The target is a bacterial GIY-YIG catalytic domain-containing protein.

Target sequence: MSLFKSLVSAAVKQVNKVNSFEFVKNNAPNEIGVYIMKLNGKVMYVGRAIENRDGQSTRGLRKRLQEHWRGAGNCKPELYQNRDQLTVTLKVCSSVEEAKRLEGQLIRQYNTVENGWNLRYEEWR

Starting nanobody, numbered sequentially along the chain: EVQLVESGGGLVQPGGSLRLSCAASGFTIRRSDYIGWVRRAPGKGEELVAYLRIRSFITDYADSVKGRFTISADISKNTAYLQMNSLRVEDTAVYYCAKSPNDNIFDFDHWGQGTLVTVSS

Predicted complex (target, then binder):
């Protein structure tokens, strides 16, 4: 049974990479939802991906995460600066309204305004 | 003992089909779970190939496998599946199943050991 220990150890190391910001930005579904950014296990930022009003395309979790990964001008500098150490968890939502409510709930639950990188207005938007 | 066990991997010719199984033991697959299949090809990083939201049966697939692969689950057998059709050489990889609880994607708490799929003439 010692062979299983070796295989399990390898799988565990790969599991840690599949939650990384780098992995998640490439593999996230492109759906409406909420993303939760952690640094060393601590929730630092909660954001949402909701549909763009342009009518031609849908912005989803994958596209929004890729914007943050690139450090686009309207994105949080802390996410770009820490992108190699961040892990990401996602919650897919069925509506824009669900995503907005969930974002606010999670910001309050984790108190990321005080303990992380969210701004006060994001809690209530 | 809590574990996921994959089976069904093997050697297959291009154009062929395989069905991978992922049996859960020691716990029951819940409505709040996501089941995912992640593959690792030689010299490449991990790719989420497919996922299934148990609550709603919503599925999604990597662009590379859309139309060829189908993820499913049989809750009564506590097992998830990946049906792989029209296999190509580039599908050669170790395939892992994984479970993410509490309506989260990418919060995987259980992983299988992996099963090797080799697509070759």
């Amino acid at each position: 049974m010692s062979l299983f220990k070796s295989l399990v150890s390898a799988a565990v190391k790969q599991v840690n990479k599949v939650n990384s910001f780098e992995f998640v930005k490439n593999n996230a579904p492109n759906e409406i939802g909420v993303y939760i950014m952690k640094l060393n296990g601590k929730v630092m930022y909660v954001g949402r991906a909701i549909e763009n009003r342009d009518g031609q395309s849908t912005r989803g979790l994958r596209k929004r995460l890729q914007e943050h990964w690139r450090g686009a001008g309207n994105c949080k500098p802390e996410l770009y600066q820490n992108r190699d150490q961040l892990t990401v968890t996602l919650k897919v939502c069925s509506s824009v309204e669900e995503a907005k409510r969930l974002e606010g709930q999670l910001i309050r639950q984790y108190n990321t305004v005080e303990n992380g990188w969210n701004l006060r207005y994001e809690e209530w938007r | 003992e809590v574990q996921l066990v994959e089976s069904g991997g093997g050697l297959v010719q291009p154009g062929g089909s395989l069905r991978l199984s992922c049996a859960a033991s020691g716990f029951t697959i819940r409505r709040s779970d996501y089941i995912g299949w992640v593959r690792r090809a030689p010299g490449k990083g991990e790719e989420l190939v497919a996922y299934l939201r148990i609550r709603s049966f919503i599925t999604d697939y990597a662009d590379s496998v859309k139309g060829r692969f189908t993820i499913s689950a049989d809750i009564s057998k506590n097992t998830a599946y990946l049906q792989m059709n029209s296999l190509r050489v580039e599908d050669t990889a170790v395939y892992y199943c994984a479970k993410s609880p509490n309506d989260n994607i990418f919060d995987f708490d259980h992983w299988g050991q992996g099963t090797l799929v080799t697509v070759s003439s």

All structures and binding effects here are computed, so read them as predictions rather than measurements.

What happens when the binder's Arg53 changes to Val? This CDR2 arginine only grazes the target's Val92. Computed binding goes up, and the variant becomes the parent sequence. Valine makes no lasting contact, but in CDR3, Asp107 gains a salt bridge to the target's Lys38 and Phe108 a backbone hydrogen bond to its Asn19. The benefit may therefore be indirect, arising from how the binder settles.

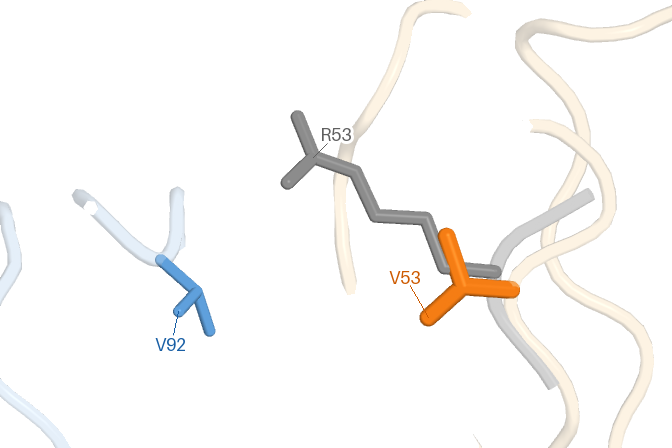
Arg53 to Val near target Val92, with the old side chain gray, the new one orange and the target blue. Only one of the repeated predictions is pictured each time, with dashes for its possible hydrogen bonds; the text follows the consensus of the predictions, so the two can differ.

How does CDR3 take Ile105 to Leu together with Asp107 to Tyr? Ile105 rests on the target's Pro29 and pairs backbones with its Leu90, while Asp107 meets its Lys38 and Thr89. The pair scores below the parent sequence. Leu105 shifts to target Lys91, and Tyr107 lies against target Asn19 and Thr89. The salt bridge and the loop's hydrogen bonds to Lys91 disappear, which may explain the loss, though neither substitution is tested alone here.

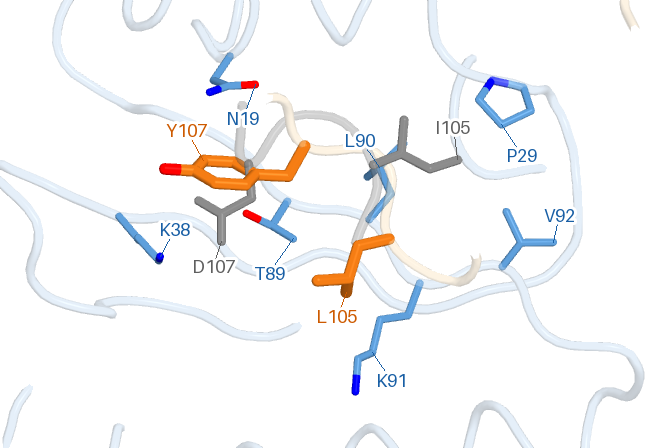
Ile105 to Leu and Asp107 to Tyr, with target Asn19, Pro29, Lys38 and Thr89 through Val92.

What about Asn104 to Gln? In CDR3, Asn104 touches Thr89 and hydrogen-bonds to Lys91, both on a target strand. The result is a large predicted loss, with no reliable placement of the binder. Glutamine keeps the amide but adds a carbon, suggesting that reach matters here.

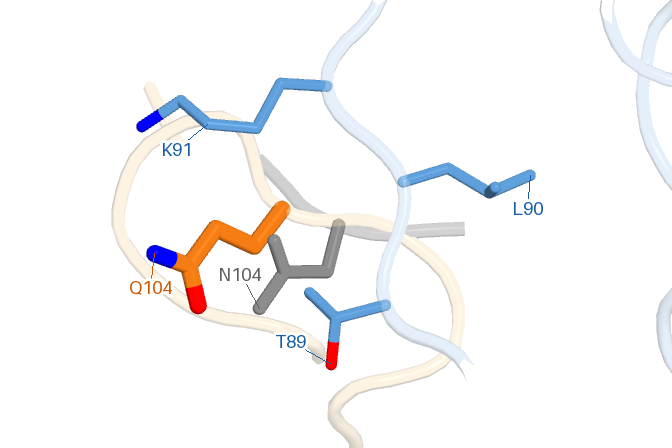
Asn104 to Gln beside target Thr89, Leu90 and Lys91.

What comes of pairing Asn102 to Gln with Phe106 to Asn? The binder's Asn102 makes a backbone hydrogen bond to target Lys91, and Phe106 nestles among target Phe23, Val24, Asn27, Ala28 and Leu90. Computed binding drops sharply, and the model cannot settle on a complex. Putting a small polar group in that largely hydrophobic patch is a plausible cause, although Gln102 may contribute.

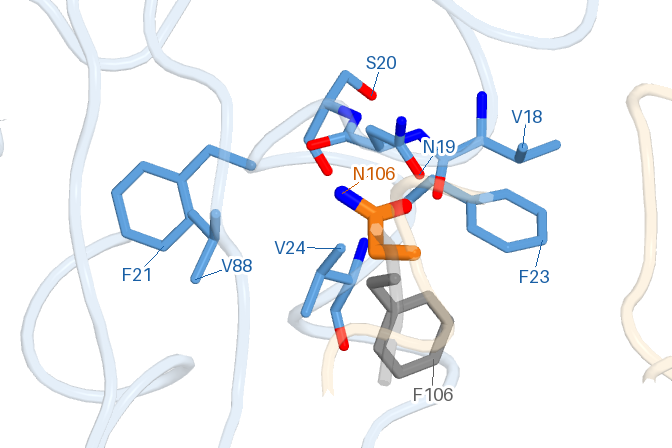
Phe106 to Asn, overlaid on the parent's pose, near target Val18, Phe23, Val24 and Val88.

How does Asn104 to Phe fare? The asparagine being replaced contacts the target's Thr89 and Lys91. This variant is predicted to bind far worse, and its position on the target is uncertain. A phenyl ring is bulkier and cannot make the amide's hydrogen bond, and either difference could matter.

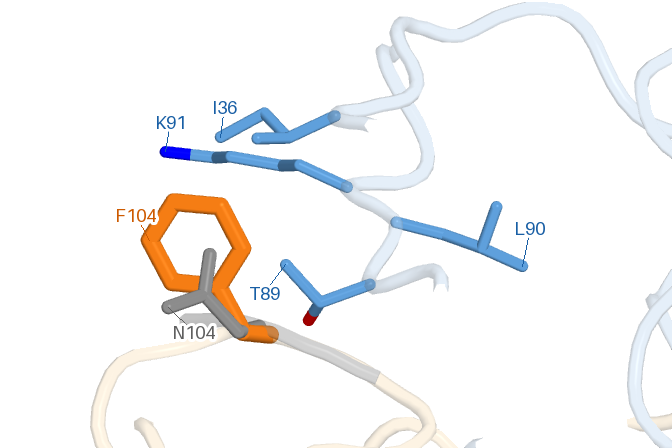
Asn104 to Phe with target Ile36, Thr89, Leu90 and Lys91.

What if Asp103 to Thr comes with Asp107 to Gly? Of these CDR3 aspartates, Asp103 only brushes target Leu90 and Lys91, whereas Asp107 pairs with target Lys38 and leans on Thr89. The round brings a steep predicted loss and no dependable bound structure. Glycine removes the charge facing Lys38 and may loosen the loop, but its effect cannot be separated from the threonine's.

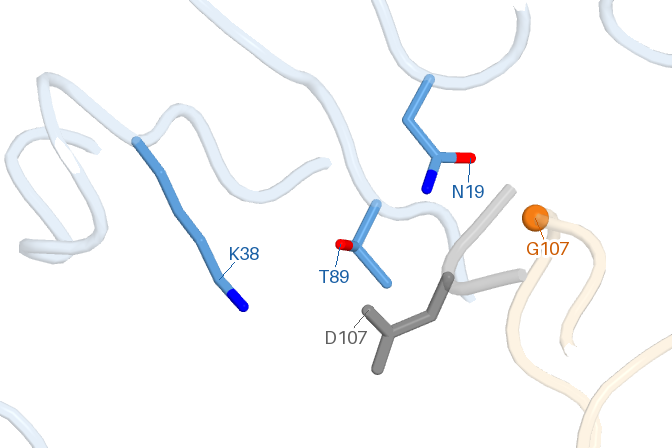
Asp107 to Gly near target Asn19, Lys38 and Thr89.

Where do Asp107 to Thr and Phe108 to Asn lead? Next to the Asp107 salt bridge, the binder's Phe108 covers Val18 on a target helix and bonds through its backbone to Asn19. The variant scores far below the parent sequence, with no trustworthy contacts to inspect. It gives up both a charge pair and a hydrophobic ring, so either could be responsible.

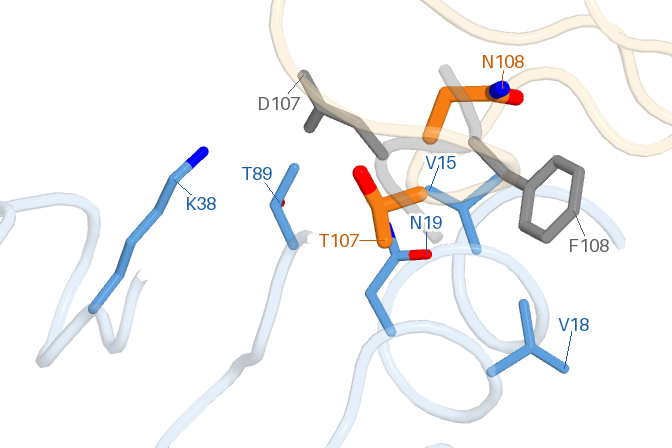
Asp107 to Thr and Phe108 to Asn, overlaid on the parent's pose, with target Val15, Val18, Asn19, Lys38 and Thr89.

What does Asp107 to Gln do alone? The aspartate sits against the target's Thr89 and offers a negative charge to its Lys38. The substitution is predicted to weaken binding greatly, leaving the complex unresolved. Glutamine is still polar, but neutral and longer, which points to a need for aspartate's charge, its compact shape or both.

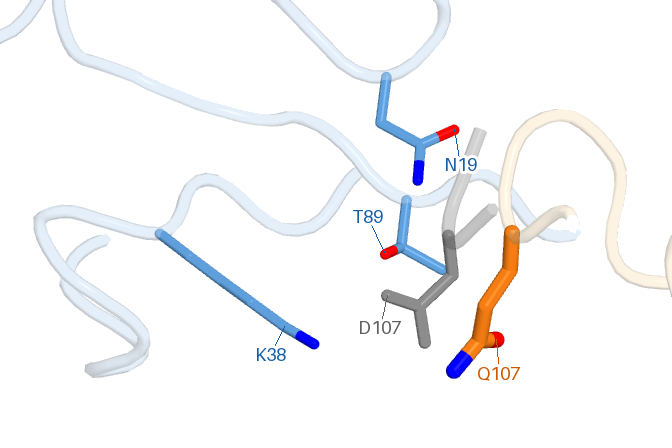
Asp107 to Gln beside target Asn19, Lys38 and Thr89.

And Asn104 to Tyr combined with Asp107 to Gln? Both original residues touch target Thr89, with Asn104 also reaching Lys91 and Asp107 reaching Lys38. Computed binding goes far down, and no clear arrangement emerges. Gln107 was enough for a large loss by itself, so this round shows only that tyrosine does not rescue it.

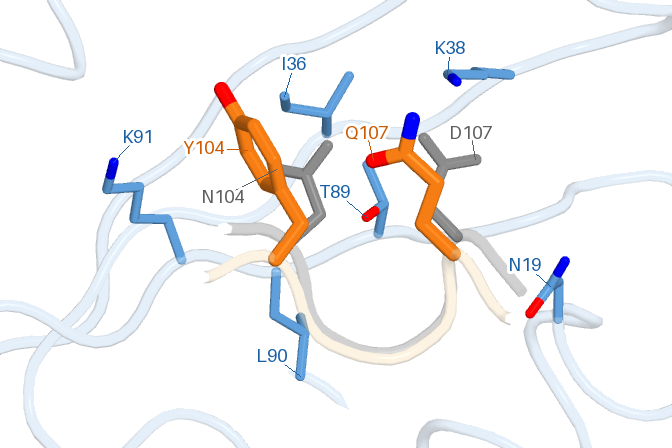
Asn104 to Tyr and Asp107 to Gln, with target Asn19, Ile36, Lys38 and Thr89 through Lys91.

How do Asn104 to Thr and Phe108 to Tyr compare with the parent sequence? Asn104 hydrogen-bonds to the target's Lys91, and Phe108 lies on its Val18. They are predicted to bind worse, though less severely than the other variants at 104, and the binder's placement is again doubtful. Threonine may miss the hydrogen bond, or tyrosine's hydroxyl may suit the nonpolar surface poorly.

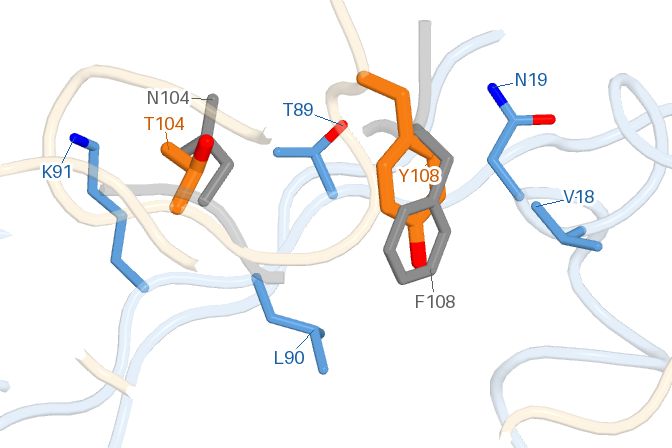
Asn104 to Thr and Phe108 to Tyr, with target Val18, Asn19 and Thr89 through Lys91.

What follows from Asp107 to Thr with Phe108 to Trp? These binder positions face target Lys38 and Val18, respectively. A large predicted loss follows, without a convincing complex. Thr107 has now fared badly beside both a small polar neighbor and a large aromatic one, consistent with the salt bridge mattering, although tryptophan may carry its own cost.

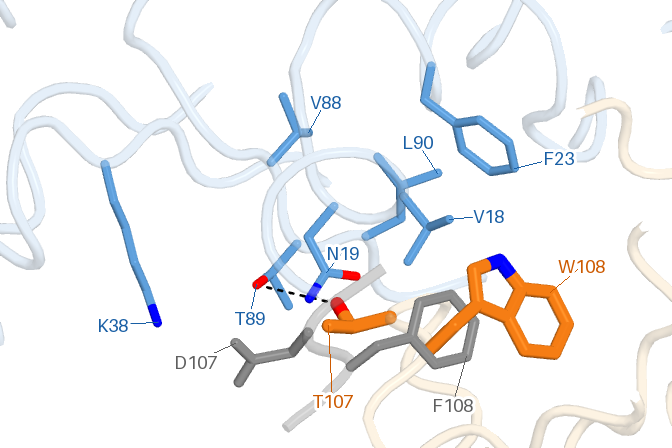
Asp107 to Thr and Phe108 to Trp, with target Val18, Asn19, Phe23, Lys38 and Thr89.

What does Ile105 to Leu do by itself? Isoleucine touches the target's Pro29 and shares a backbone hydrogen bond with its Leu90. Computed binding rises sharply, making this the new parent sequence. Leucine keeps both interactions and also packs against Leu90, while framework Glu46 regains contact with target Gln14. Moving the side chain's branch away from the backbone probably improves the fit. The earlier loss with Leu105 thus seems to stem from Tyr107, alone or in combination.

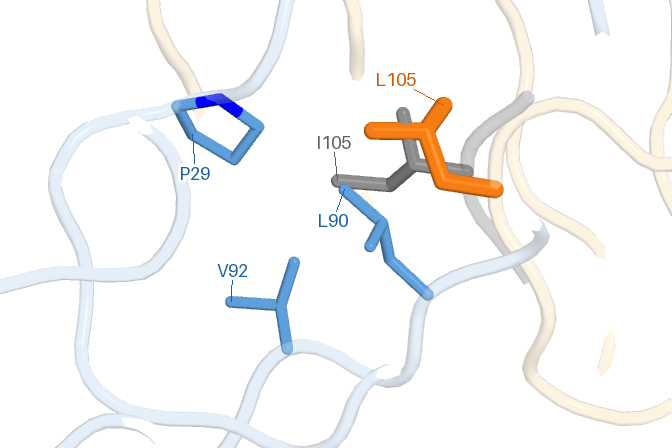
Ile105 to Leu among target Pro29, Leu90 and Val92.

How does CDR2 respond to Val53 to Arg plus Phe57 to Gly? Val53 now skims target Val92, and Phe57 has no persistent target contact. The pair scores far above the parent sequence, and both substitutions are carried forward. Arg53 hydrogen-bonds to the backbone of Val92, while Gly57 makes no steady contact. That bond may help, or glycine may let the loop relax. Since removing arginine gave a predicted gain earlier, its value may depend on its surroundings, and neither substitution can take sole credit.

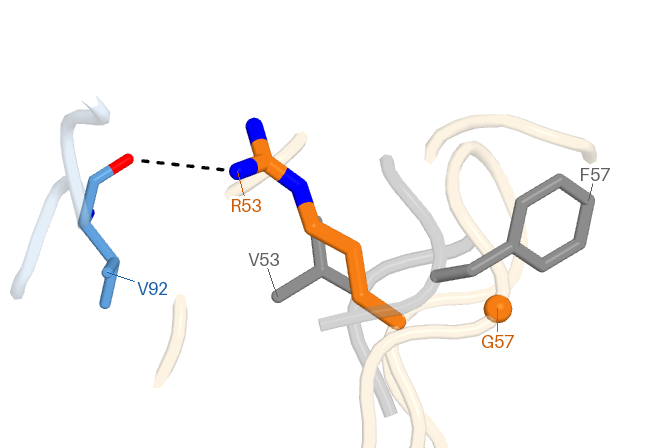
Val53 to Arg and Phe57 to Gly, with target Val92.

What is the effect of Phe106 to Trp? The binder's phenyl ring sits between target Leu90 and the stretch bearing Phe23, Val24, Asn27 and Ala28. Tryptophan is predicted to weaken binding substantially. It keeps those neighbors, reaches Pro29 and hydrogen-bonds to Val18, Asn19 and Leu90, but the binder's backbone bonds to target Thr89 and Asn27 are lost. The added contacts do not explain the result; perhaps the larger ring displaces its surroundings.

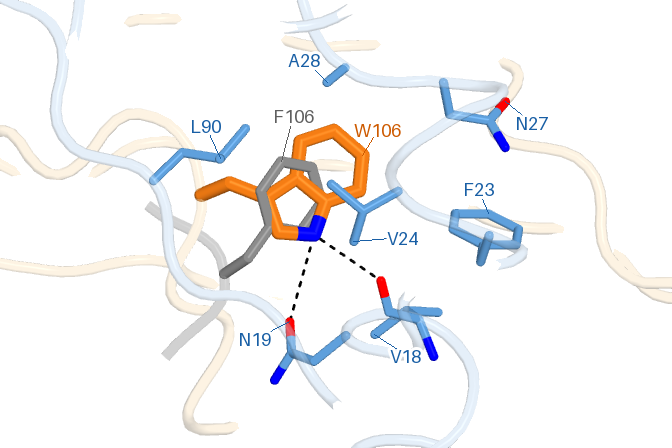
Phe106 to Trp amid target Val18, Asn19, Phe23, Val24, Asn27, Ala28 and Leu90.

What about Tyr51 to Leu alongside Asp103 to Tyr? Tyr51 in CDR2 rests on target Pro29, while Asp103 lightly touches target Leu90 and Lys91. Computed binding falls a long way. Leu51 loses Pro29, Tyr103 stays peripheral, and framework Leu48 lets go of target Asn27. New contacts, including a salt bridge from Arg53 to target Glu31, do not compensate. Aromatic rings stack well on proline, so losing Tyr51 is a likely cause, though Tyr103 may share the blame.

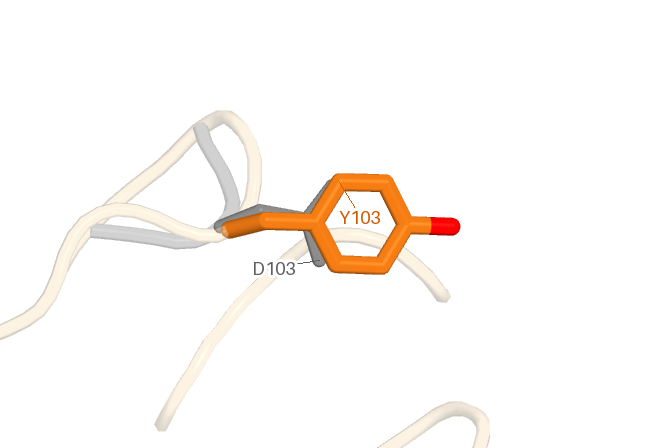
Asp103 to Tyr, with no target residue close enough to be drawn.

The best design overall comes from the round that paired Val53 to Arg with Phe57 to Gly, and it is predicted to bind far better than the start. With arginine back at 53, it differs from the start only by Phe57 to Gly and Ile105 to Leu.

Final sequence: EVQLVESGGGLVQPGGSLRLSCAASGFTIRRSDYIGWVRRAPGKGEELVAYLRIRSGITDYADSVKGRFTISADISKNTAYLQMNSLRVEDTAVYYCAKSPNDNLFDFDHWGQGTLVTVSS

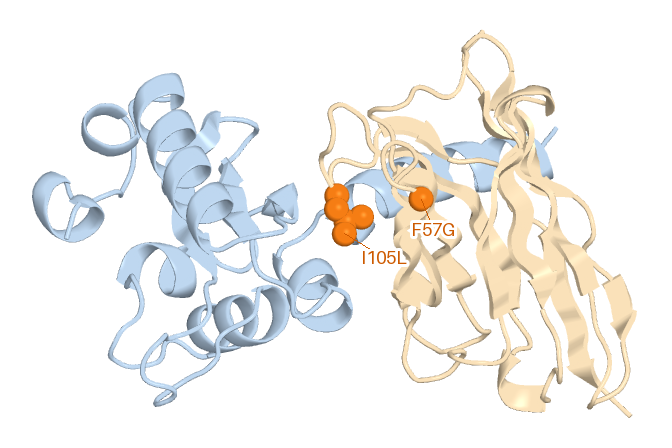
The whole final complex, with the target pale blue, the binder pale orange and the changed positions, Gly57 and Leu105, as orange spheres.

For this target, the predictions favor a CDR3 that runs along the strand around Leu90 and covers the neighboring helices with well-fitted hydrophobic side chains. That means leucine at binder position 105, against target Pro29, and phenylalanine at 106, in the patch around target Phe23 and Val24. The binder's Phe108 on target Val18 and Tyr51 on target Pro29 also look worth keeping, though they were changed only in pairs. Framework Val38, Glu46, Leu48 and Trp111 extend the modeled interface over the helices but were never varied.

Around this core, the predictions favor short polar residues: Asn104 to hydrogen-bond with target Lys91, which the backbone of Asn102 also engages, and a negative Asp107 facing target Lys38. In CDR2, they favor Arg53 and Gly57 as a pair. They argue against lengthening or enlarging residue 104, removing the charge at 107, or putting tryptophan at 106, where more contacts come with weaker computed binding.